The target is a DUF3006 family protein from Planococcaceae. The site is a stretch of beta strands and their connecting loops, where acidic side chains sit beside hydrophobic ones.

Target sequence: MRDTMTKYTIDRMEDGYYVLLDREDEEQEWLLPVTAVIGDVEEGDIVSVTVCETEENRTYELTRHEEERKAQEDYVRQLLEKLQKKNKKDV

The binder is a 124-residue nanobody, which starts as: QVQLQESGGGLVQAGESLRLSCAASGGTSSLEAMGWFRQAPGKEREFVASIRWSDGRRYAMDFVKGRFTISRDNSKNTLYLQMNSLKPEDTAVYYCAASLSSSGYPLEGGYNYWGQGTQVTVSS

Predicted starting complex, target first:
């Protein structure tokens, strides 16, 4: 599972492709054919990609990182709450 | 009218590298995107990679990740495709394409001008 440490954001699905934003190179978009993707994913998901090759085809197993997505959302919310609480005490 | 001139194709051994070039001339001030497609014998032409000309954003099929690098020279209106670690399955005619009206997405119909293609043959 080499690519489990590399994460992508599913930006959109267009014309039979998932368009993945490379979280390490924001100017690069990667295209995966929808018909070759295994996994229950949607736009906005943070995913890792495992490439599965056989003699006959290449498939992509996408794994959602819901906990990582939620952790980032929680961190931002907690930061905003701290800023709001500090402002209240200074009133 | 935009004219596209490809160069750099040829015969190489598996594991070797090639660099394709595509020079655009003519009405190039309105270029919005340039890209590479390829067509293997008996197969449909497929998207490889492209660059949006306004900001350099790159689009690429995952099958080339780590092996092919698309780049450009804005001053010369020239597109490049550096192909490393070539495999026999990369054997195809490679076409340069240019668009005056699309963002460089992989649809063939978004490209207005096409080169005549350059043959890349990778022997094992």
């Amino acid at each position: 599972m080499r690519d489990t440490m590399t994460k992508y954001t599913i930006d959109r699905m267009e014309d039979g492709y998932y368009v993945l934003l490379d979280r390490e190179d924001e100017e690069q978009e990667w295209l995966l054919p929808v018909t070759a993707v295994i996994g229950d994913v949607e736009e906005g998901d943070i995913v890792s990609v495992t490439v599965c090759e056989t003699e006959e085809n290449r498939t992509y197993e996408l794994t959602r990182h819901e906990e990582e997505r939620k952790a980032q959302e929680d961190y931002v919310r907690q930061l905003l709450e701290k800023l709001q609480k500090k402002n209240k005490k200074d009133v | 009218q935009v004219q596209l001139q490809e160069s750099g194709g040829g015969l190489v051994q598996a594991g070797e590298s090639l660099r394709l070039s595509c020079a655009a001339s003519g009405g190039t001030s309105s270029l919005e995107a340039m890209g590479w497609f390829r067509q293997a014998p008996g197969k449909e032409r497929e998207f490889v990679a492209s660059i949006r000309w306004s900001d350099g954003r790159r689009y690429a099929m995952d099958f080339v990740k780590g092996r092919f690098t698309i780049s450009r020279d804005n001053s010369k209106n020239t597109l490049y495709l550096q192909m490393n670690s070539l495999k026999p399955e990369d054997t195809a005619v490679y076409y340069c394409a240019a668009s005056l009206s699309s963002s460089g997405y992989p649809l063939e119909g978004g490209y207005n001008y096409w080169g005549q293609g350059t043959q890349v043959t990778v022997s094992s």

All structures and binding effects described here are computed, not measured. Residues are numbered sequentially along each chain, without an antibody numbering scheme.

At the outset, the binder's Arg58 in CDR2 and its framework residues Ala60 and Asp62 pair backbone to backbone with target Glu27, Glu29 and Leu31. CDR3 rests against target Glu14, Asp15, Tyr17 and Leu31. Each step mutates the current lead, the best design so far.

What does p.Arg58Trp/p.Pro106Tyr/p.Leu107Gln do to the starting design? Predicted binding is weaker. Binder Arg58 originally forms salt bridges with target Asp25 and Glu27, while in CDR3, Pro106 lies against target Tyr17 and Leu31, and Leu107 against target Asp15. The variant cannot be placed reliably, so its contacts are unknown and no single mutation can be blamed.

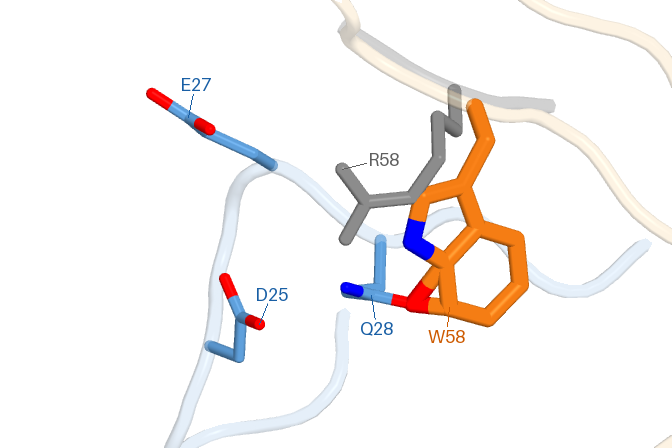
The p.Arg58Trp mutation beside target Asp25, Glu27 and Gln28, with the old side chain gray, the new one orange and target residues blue. These views use one predicted model apiece and draw its polar contacts as dashes; some don't hold up in repeat predictions, and the text doesn't count them.

How does p.Arg58Leu fare alone? It comes out behind in the prediction, again without a dependable pose. Leucine can reproduce neither arginine's salt bridges nor its side-chain hydrogen bond to target Gln28, which suggests that this acidic patch prefers a positive, polar partner.

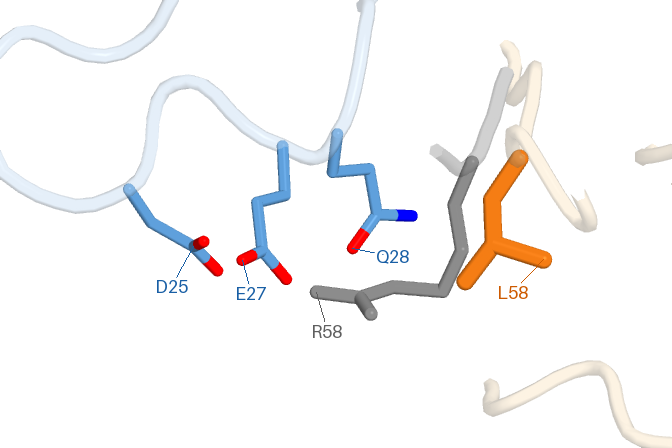
The p.Arg58Leu mutation near target Asp25, Glu27 and Gln28.

What about p.Tyr59Lys/p.Pro106Ile? The modelled interaction gets much stronger, and this becomes the current lead. In CDR2, Lys59 keeps tyrosine's contact with target Glu29 and adds a salt bridge to target Glu14, despite lying near the target's positive Arg12. Ile106 retains proline's contacts and also reaches Glu14. Elsewhere, binder Asp62 gains a salt bridge to the target's own Arg58, and binder Phe63 settles against that residue. Charge pairing and fuller packing may both help, but their contributions cannot be separated.

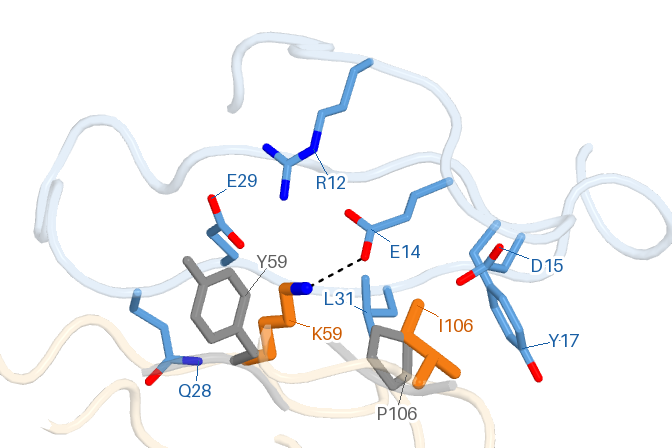
The p.Tyr59Lys/p.Pro106Ile mutations among target Arg12, Glu14, Tyr17, Glu29 and Leu31.

Where does p.Lys59Gln/p.Ile106Tyr/p.Leu107Tyr take the design? The combination is computed to be unfavorable. Gln59 trades the salt bridge with target Glu14 for a hydrogen bond to target Glu29. Tyr106 adds hydrogen bonds to target Glu14 and Asp15, but Tyr107 loses leucine's hold on Asp15. The new bonds apparently do not repay what is given up.

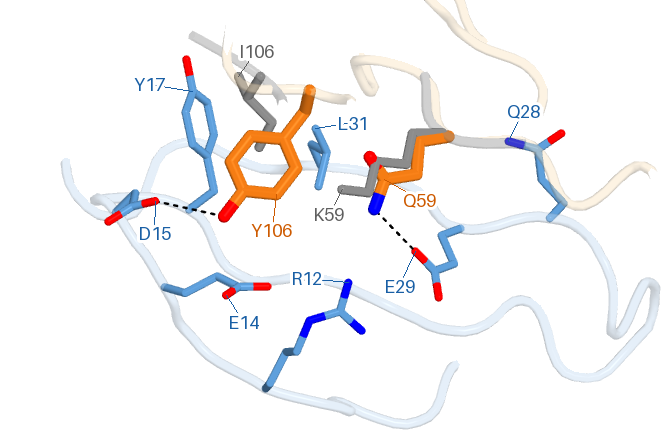
The p.Lys59Gln/p.Ile106Tyr mutations with target Glu14, Asp15, Tyr17, Glu29 and Leu31.

What happens when CDR2 takes p.Asp55Ser/p.Arg57Phe/p.Arg58Pro? Predicted binding is far weaker, and no trustworthy pose emerges. Binder Asp55 has no stable contact to lose, but Arg57 in the current lead forms a salt bridge with target Glu29 and a hydrogen bond to the backbone of target Glu26. Both arginines disappear here, and proline lacks the backbone NH used in strand pairing, so there are several plausible causes.

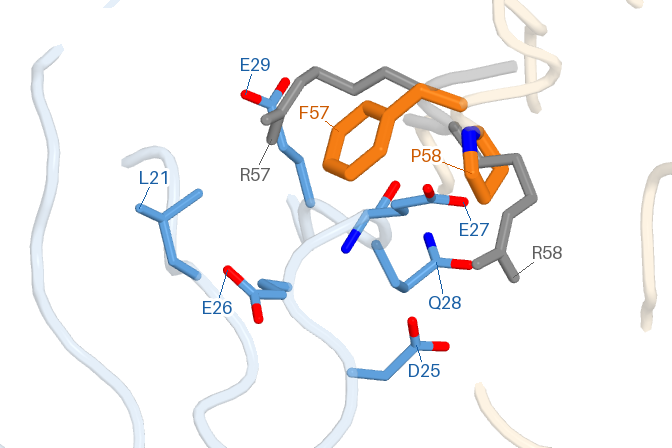
The p.Arg57Phe/p.Arg58Pro mutations, overlaid on the earlier design's pose, near target Leu21 and Asp25 through Glu29.

How does the single mutation p.Arg58Tyr compare? It is expected to be a much weaker binder, with no reliable placement on the target. Tyrosine can donate a hydrogen bond, but it cannot replace the salt bridge to target Asp25. Arginine's charge and flexible reach probably both matter.

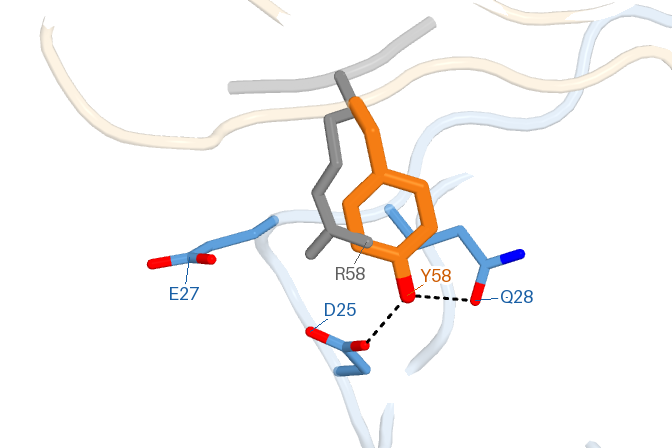
The p.Arg58Tyr mutation beside target Asp25, Glu27 and Gln28.

What is the effect of p.Leu107Phe in CDR3? The modelled interaction gets weaker. Both leucine and phenylalanine lean against target Asp15, so the contacts do not explain the difference.

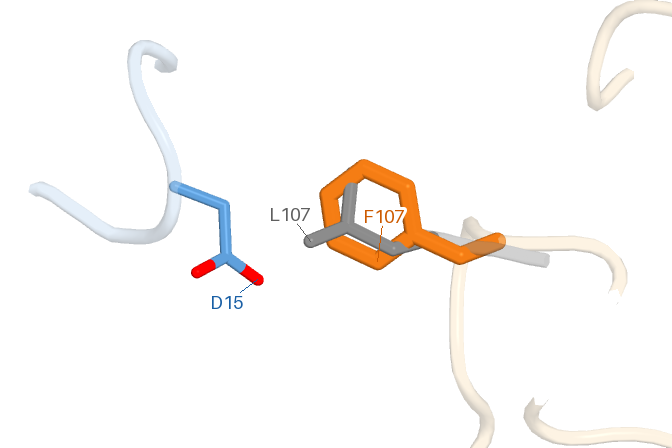
The p.Leu107Phe mutation next to target Asp15.

And p.Asp55Arg/p.Ile106Gln? This pair comes out far behind in the prediction, and its pose is uncertain. It reverses a charge at binder position 55 and puts a polar amide where Ile106 meets target Glu14, Tyr17 and Leu31. Either change could be responsible.

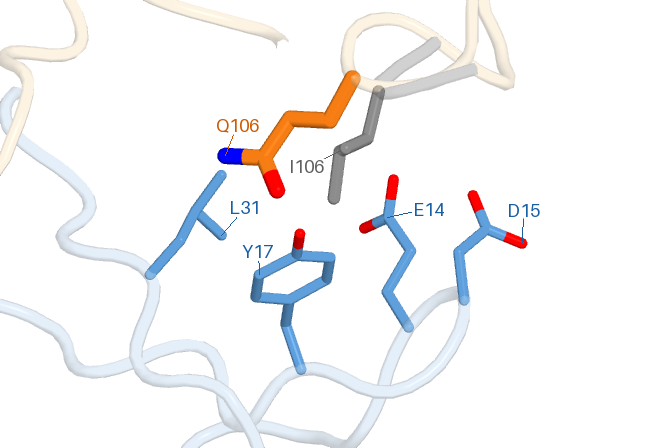
The p.Ile106Gln mutation, overlaid on the earlier design's pose, with target Glu14, Asp15, Tyr17 and Leu31.

What comes of p.Gly56Arg/p.Lys59Tyr/p.Ile106Leu? It is computed to be strongly unfavorable. In CDR2, Gly56 only grazes target Glu27, and Arg56 finds no lasting partner. Leu106 touches the same residues as isoleucine. Tyr59 stays against target Glu29 but gives up the salt bridge to target Glu14, and the bridge from binder Asp62 to target Arg58 also goes. Those lost charge pairs may contribute.

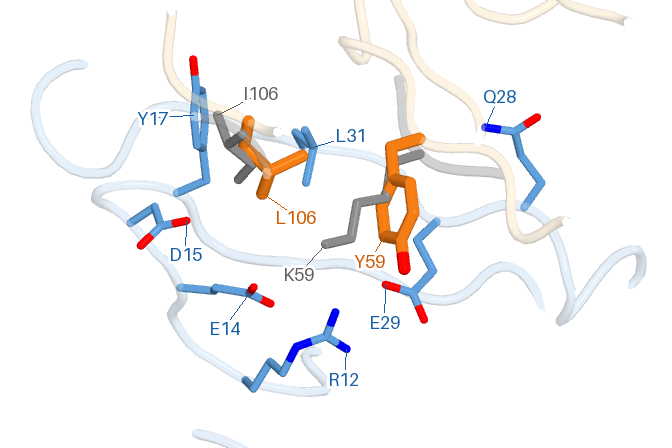
The p.Lys59Tyr/p.Ile106Leu mutations among target Glu14, Tyr17, Glu29 and Leu31.

How does CDR3 respond to p.Ile106Phe/p.Leu107Ile? Predicted binding is weaker. Phe106 keeps isoleucine's partners and adds target Asp15, Ile107 still touches Asp15, and binder Lys59 gains a salt bridge to target Glu29. The contacts offer no explanation, a reminder that touching more of the target need not mean fitting it better.

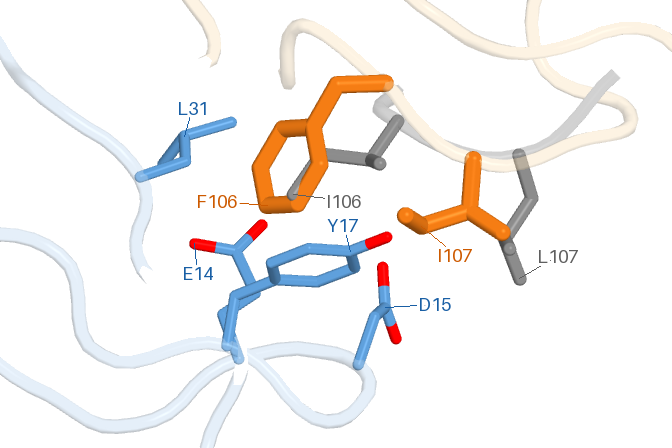
The p.Ile106Phe/p.Leu107Ile mutations with target Glu14, Asp15, Tyr17 and Leu31.

What does p.Asp55His do by itself? The modelled interaction gets much weaker. Asp55 makes no steady contact and His55 merely brushes target Glu27, but binder Arg57 loses its hydrogen bond to the backbone of target Glu26. Aspartate may help shape CDR2, though the contacts alone hardly account for so large an effect.

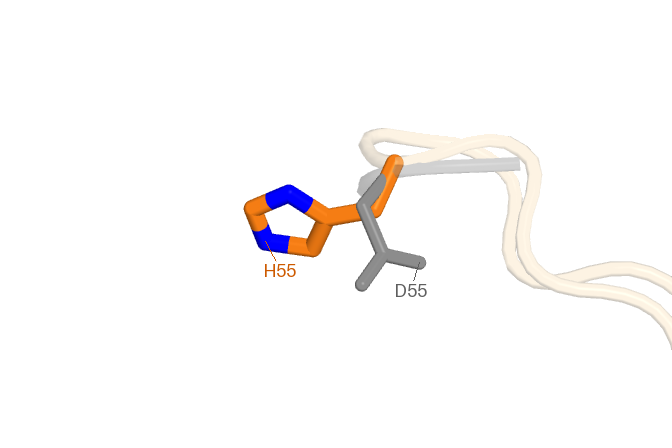
A close-up of the binder's p.Asp55His mutation.

What about p.Arg57Ala, two positions along? It comes out behind in the prediction. Alanine only skims target Glu27, giving up arginine's salt bridge and packing with target Glu29 and its bond to the target Glu26 backbone. A long, positive side chain seems useful here too.

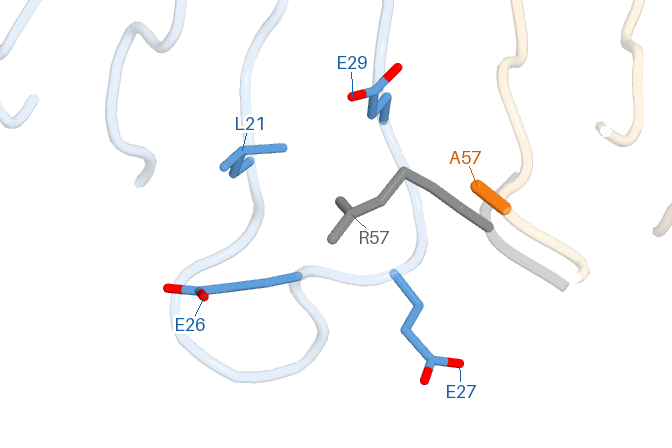
The p.Arg57Ala mutation near target Leu21, Glu26, Glu27 and Glu29.

How does p.Arg58Tyr/p.Ile106Pro turn out? The variant is expected to be a far weaker binder and cannot be positioned with confidence. It removes the arginine that pairs with target Asp25 and restores the original proline in CDR3. Tyr58 alone already causes a large predicted loss, so this step says little about proline.

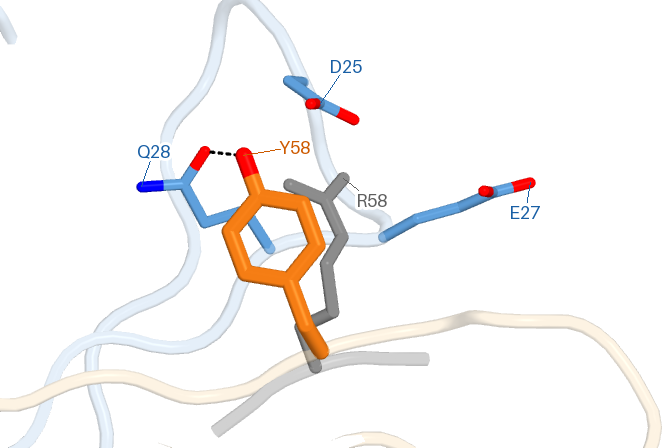
The p.Arg58Tyr mutation from this pair, with target Asp25, Glu27 and Gln28.

What follows from p.Lys59Thr? Predicted binding is stronger, making this the current lead. Threonine gives up the salt bridge to target Glu14, but hydrogen bonds to target Glu29 and nestles against both Glu29 and target Leu31. It also removes a positive charge from beside target Arg12. Its hydroxyl and methyl groups plausibly suit this partly polar, partly hydrophobic spot. Nearby, binder Arg58 gains a backbone hydrogen bond to target Gln28, while binder Arg57 loses its bond to target Glu26.

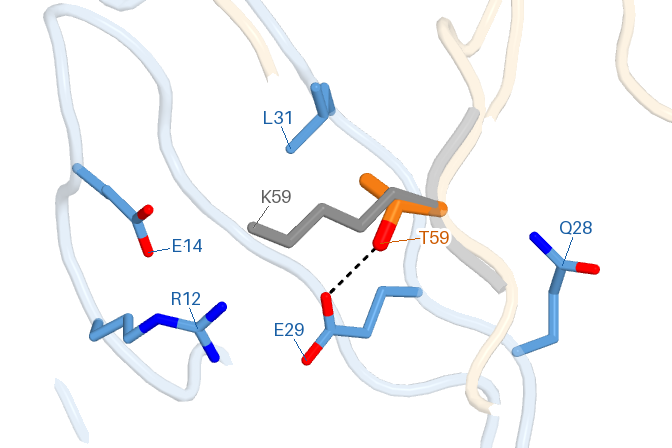
The p.Lys59Thr mutation among target Arg12, Glu14, Gln28, Glu29 and Leu31.

What happens with p.Gly104His/p.Tyr105Ile/p.Ile106Ala in CDR3? The set is computed to be favorable, and all three mutations join the current lead. Where glycine has no stable contact, His104 lies against target Asp15 and hydrogen bonds to it. Neither Tyr105 nor Ile105 steadily touches the target at this stage, and Ala106 keeps only target Tyr17, letting go of Glu14 and Leu31. Binder Arg58 also loses its backbone bond to target Gln28. The histidine contact is an appealing explanation, but no variant isolates it.

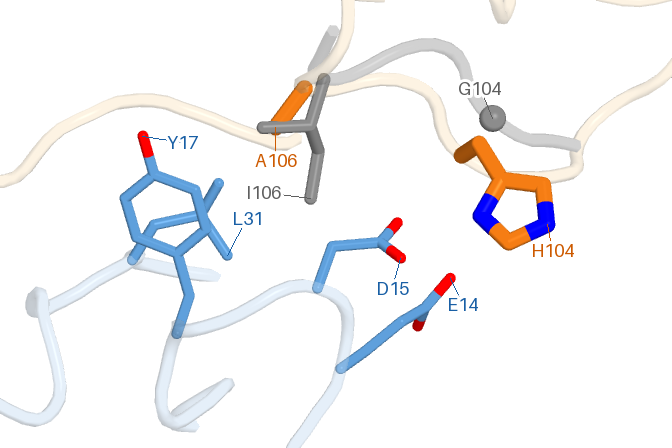
The p.Gly104His/p.Ile106Ala mutations with target Glu14, Asp15, Tyr17 and Leu31.

Where does p.Arg57His/p.Arg58Asn land? It comes out behind in the prediction. His57 rests on target Glu27 instead of pairing with target Glu29. Asn58 preserves the backbone pairing but loses the salt bridge to target Asp25 and the side-chain bond to target Gln28. Binder Arg52 picks up a bridge to Glu29, apparently without making up the difference.

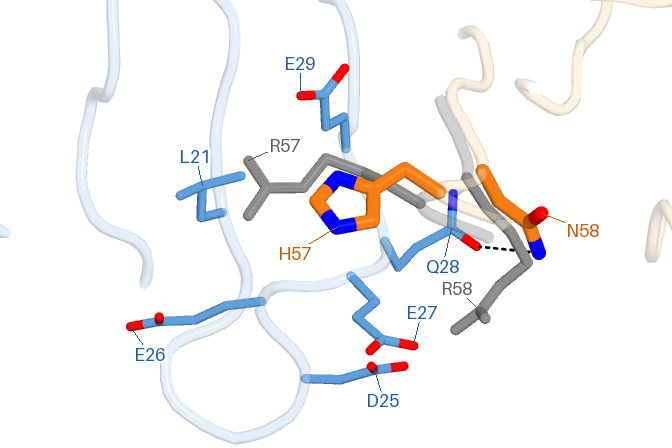
The p.Arg57His/p.Arg58Asn mutations near target Leu21 and Asp25 through Glu29.

What is the result of p.Arg57Lys/p.Thr59Lys/p.Leu107Asn? The modelled interaction gets far weaker. Lys57 touches target Glu29 without arginine's salt bridge. Lys59 bridges to target Glu14 and Glu29 but returns a positive charge to the vicinity of target Arg12, and Asn107 scarcely reaches target Asp15 and Tyr17. Framework contacts shift too: binder Met61 leaves target Leu31, and target Arg58 switches from binder Asp62 to Glu46, ending up near binder Arg38. Repulsion and looser packing may share the blame.

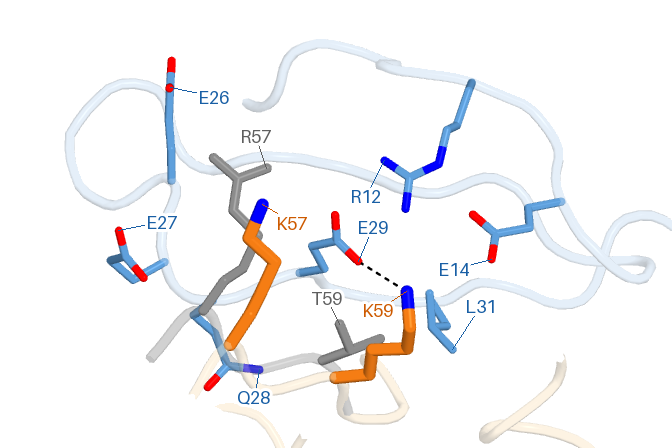
The p.Arg57Lys/p.Thr59Lys mutations among target Arg12, Glu14, Glu29 and Leu31.

How does p.Arg58Gly/p.Leu107Ile fare? Predicted binding is weaker. Gly58 maintains the backbone pairing but has no side chain to offer target Asp25, Glu27 or Gln28, while Ile107 keeps leucine's contact with target Asp15. Binder Arg52 gains a bridge to target Glu29 but sits near target Arg12. The missing arginine is the likelier cause, given the other substitutions there, although Ile107 is never tested alone.

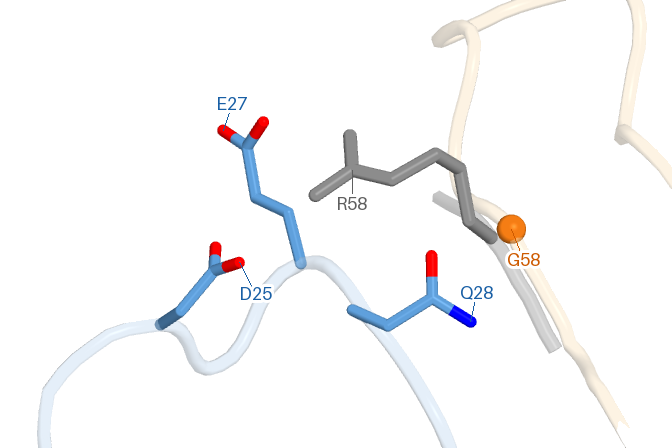
The p.Arg58Gly mutation beside target Asp25, Glu27 and Gln28.

The best design overall carries p.Tyr59Thr/p.Gly104His/p.Tyr105Ile/p.Pro106Ala relative to the start. It is expected to be a much stronger binder than the starting nanobody, and its interface is modelled with confidence.

Final sequence: QVQLQESGGGLVQAGESLRLSCAASGGTSSLEAMGWFRQAPGKEREFVASIRWSDGRRTAMDFVKGRFTISRDNSKNTLYLQMNSLKPEDTAVYYCAASLSSSHIALEGGYNYWGQGTQVTVSS

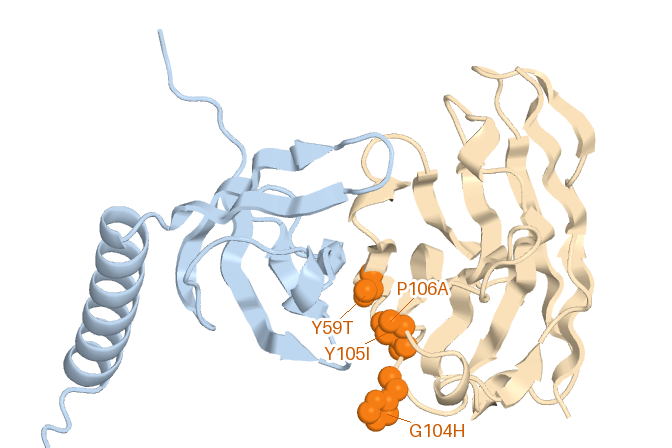
The whole final complex, with the target pale blue, the binder pale orange and side chains that differ from the start as orange spheres.

For this target, the predictions favor a binder whose positions 58, 60 and 62 pair with the backbone of target Glu27, Glu29 and Leu31. The binder's Phe47, Ala60, Met61 and Lys65 together cover target Tyr17, Trp30, Leu31 and Pro33, while its Asp62 and Phe63 engage target Arg58, though none of these framework residues is tested by mutation.

In CDR2, the predictions favor arginines at 57 and 58, facing target Glu29 and Asp25, a small, neutral threonine at 59, and the original aspartate at 55. In CDR3, they favor His104, Ile105 and Ala106 as a set, with Leu107 kept against target Asp15. They argue against replacing either arginine or Asp55, and against phenylalanine at 107. Aromatic rings at 106 also appear only in designs that fall behind, though always alongside other mutations.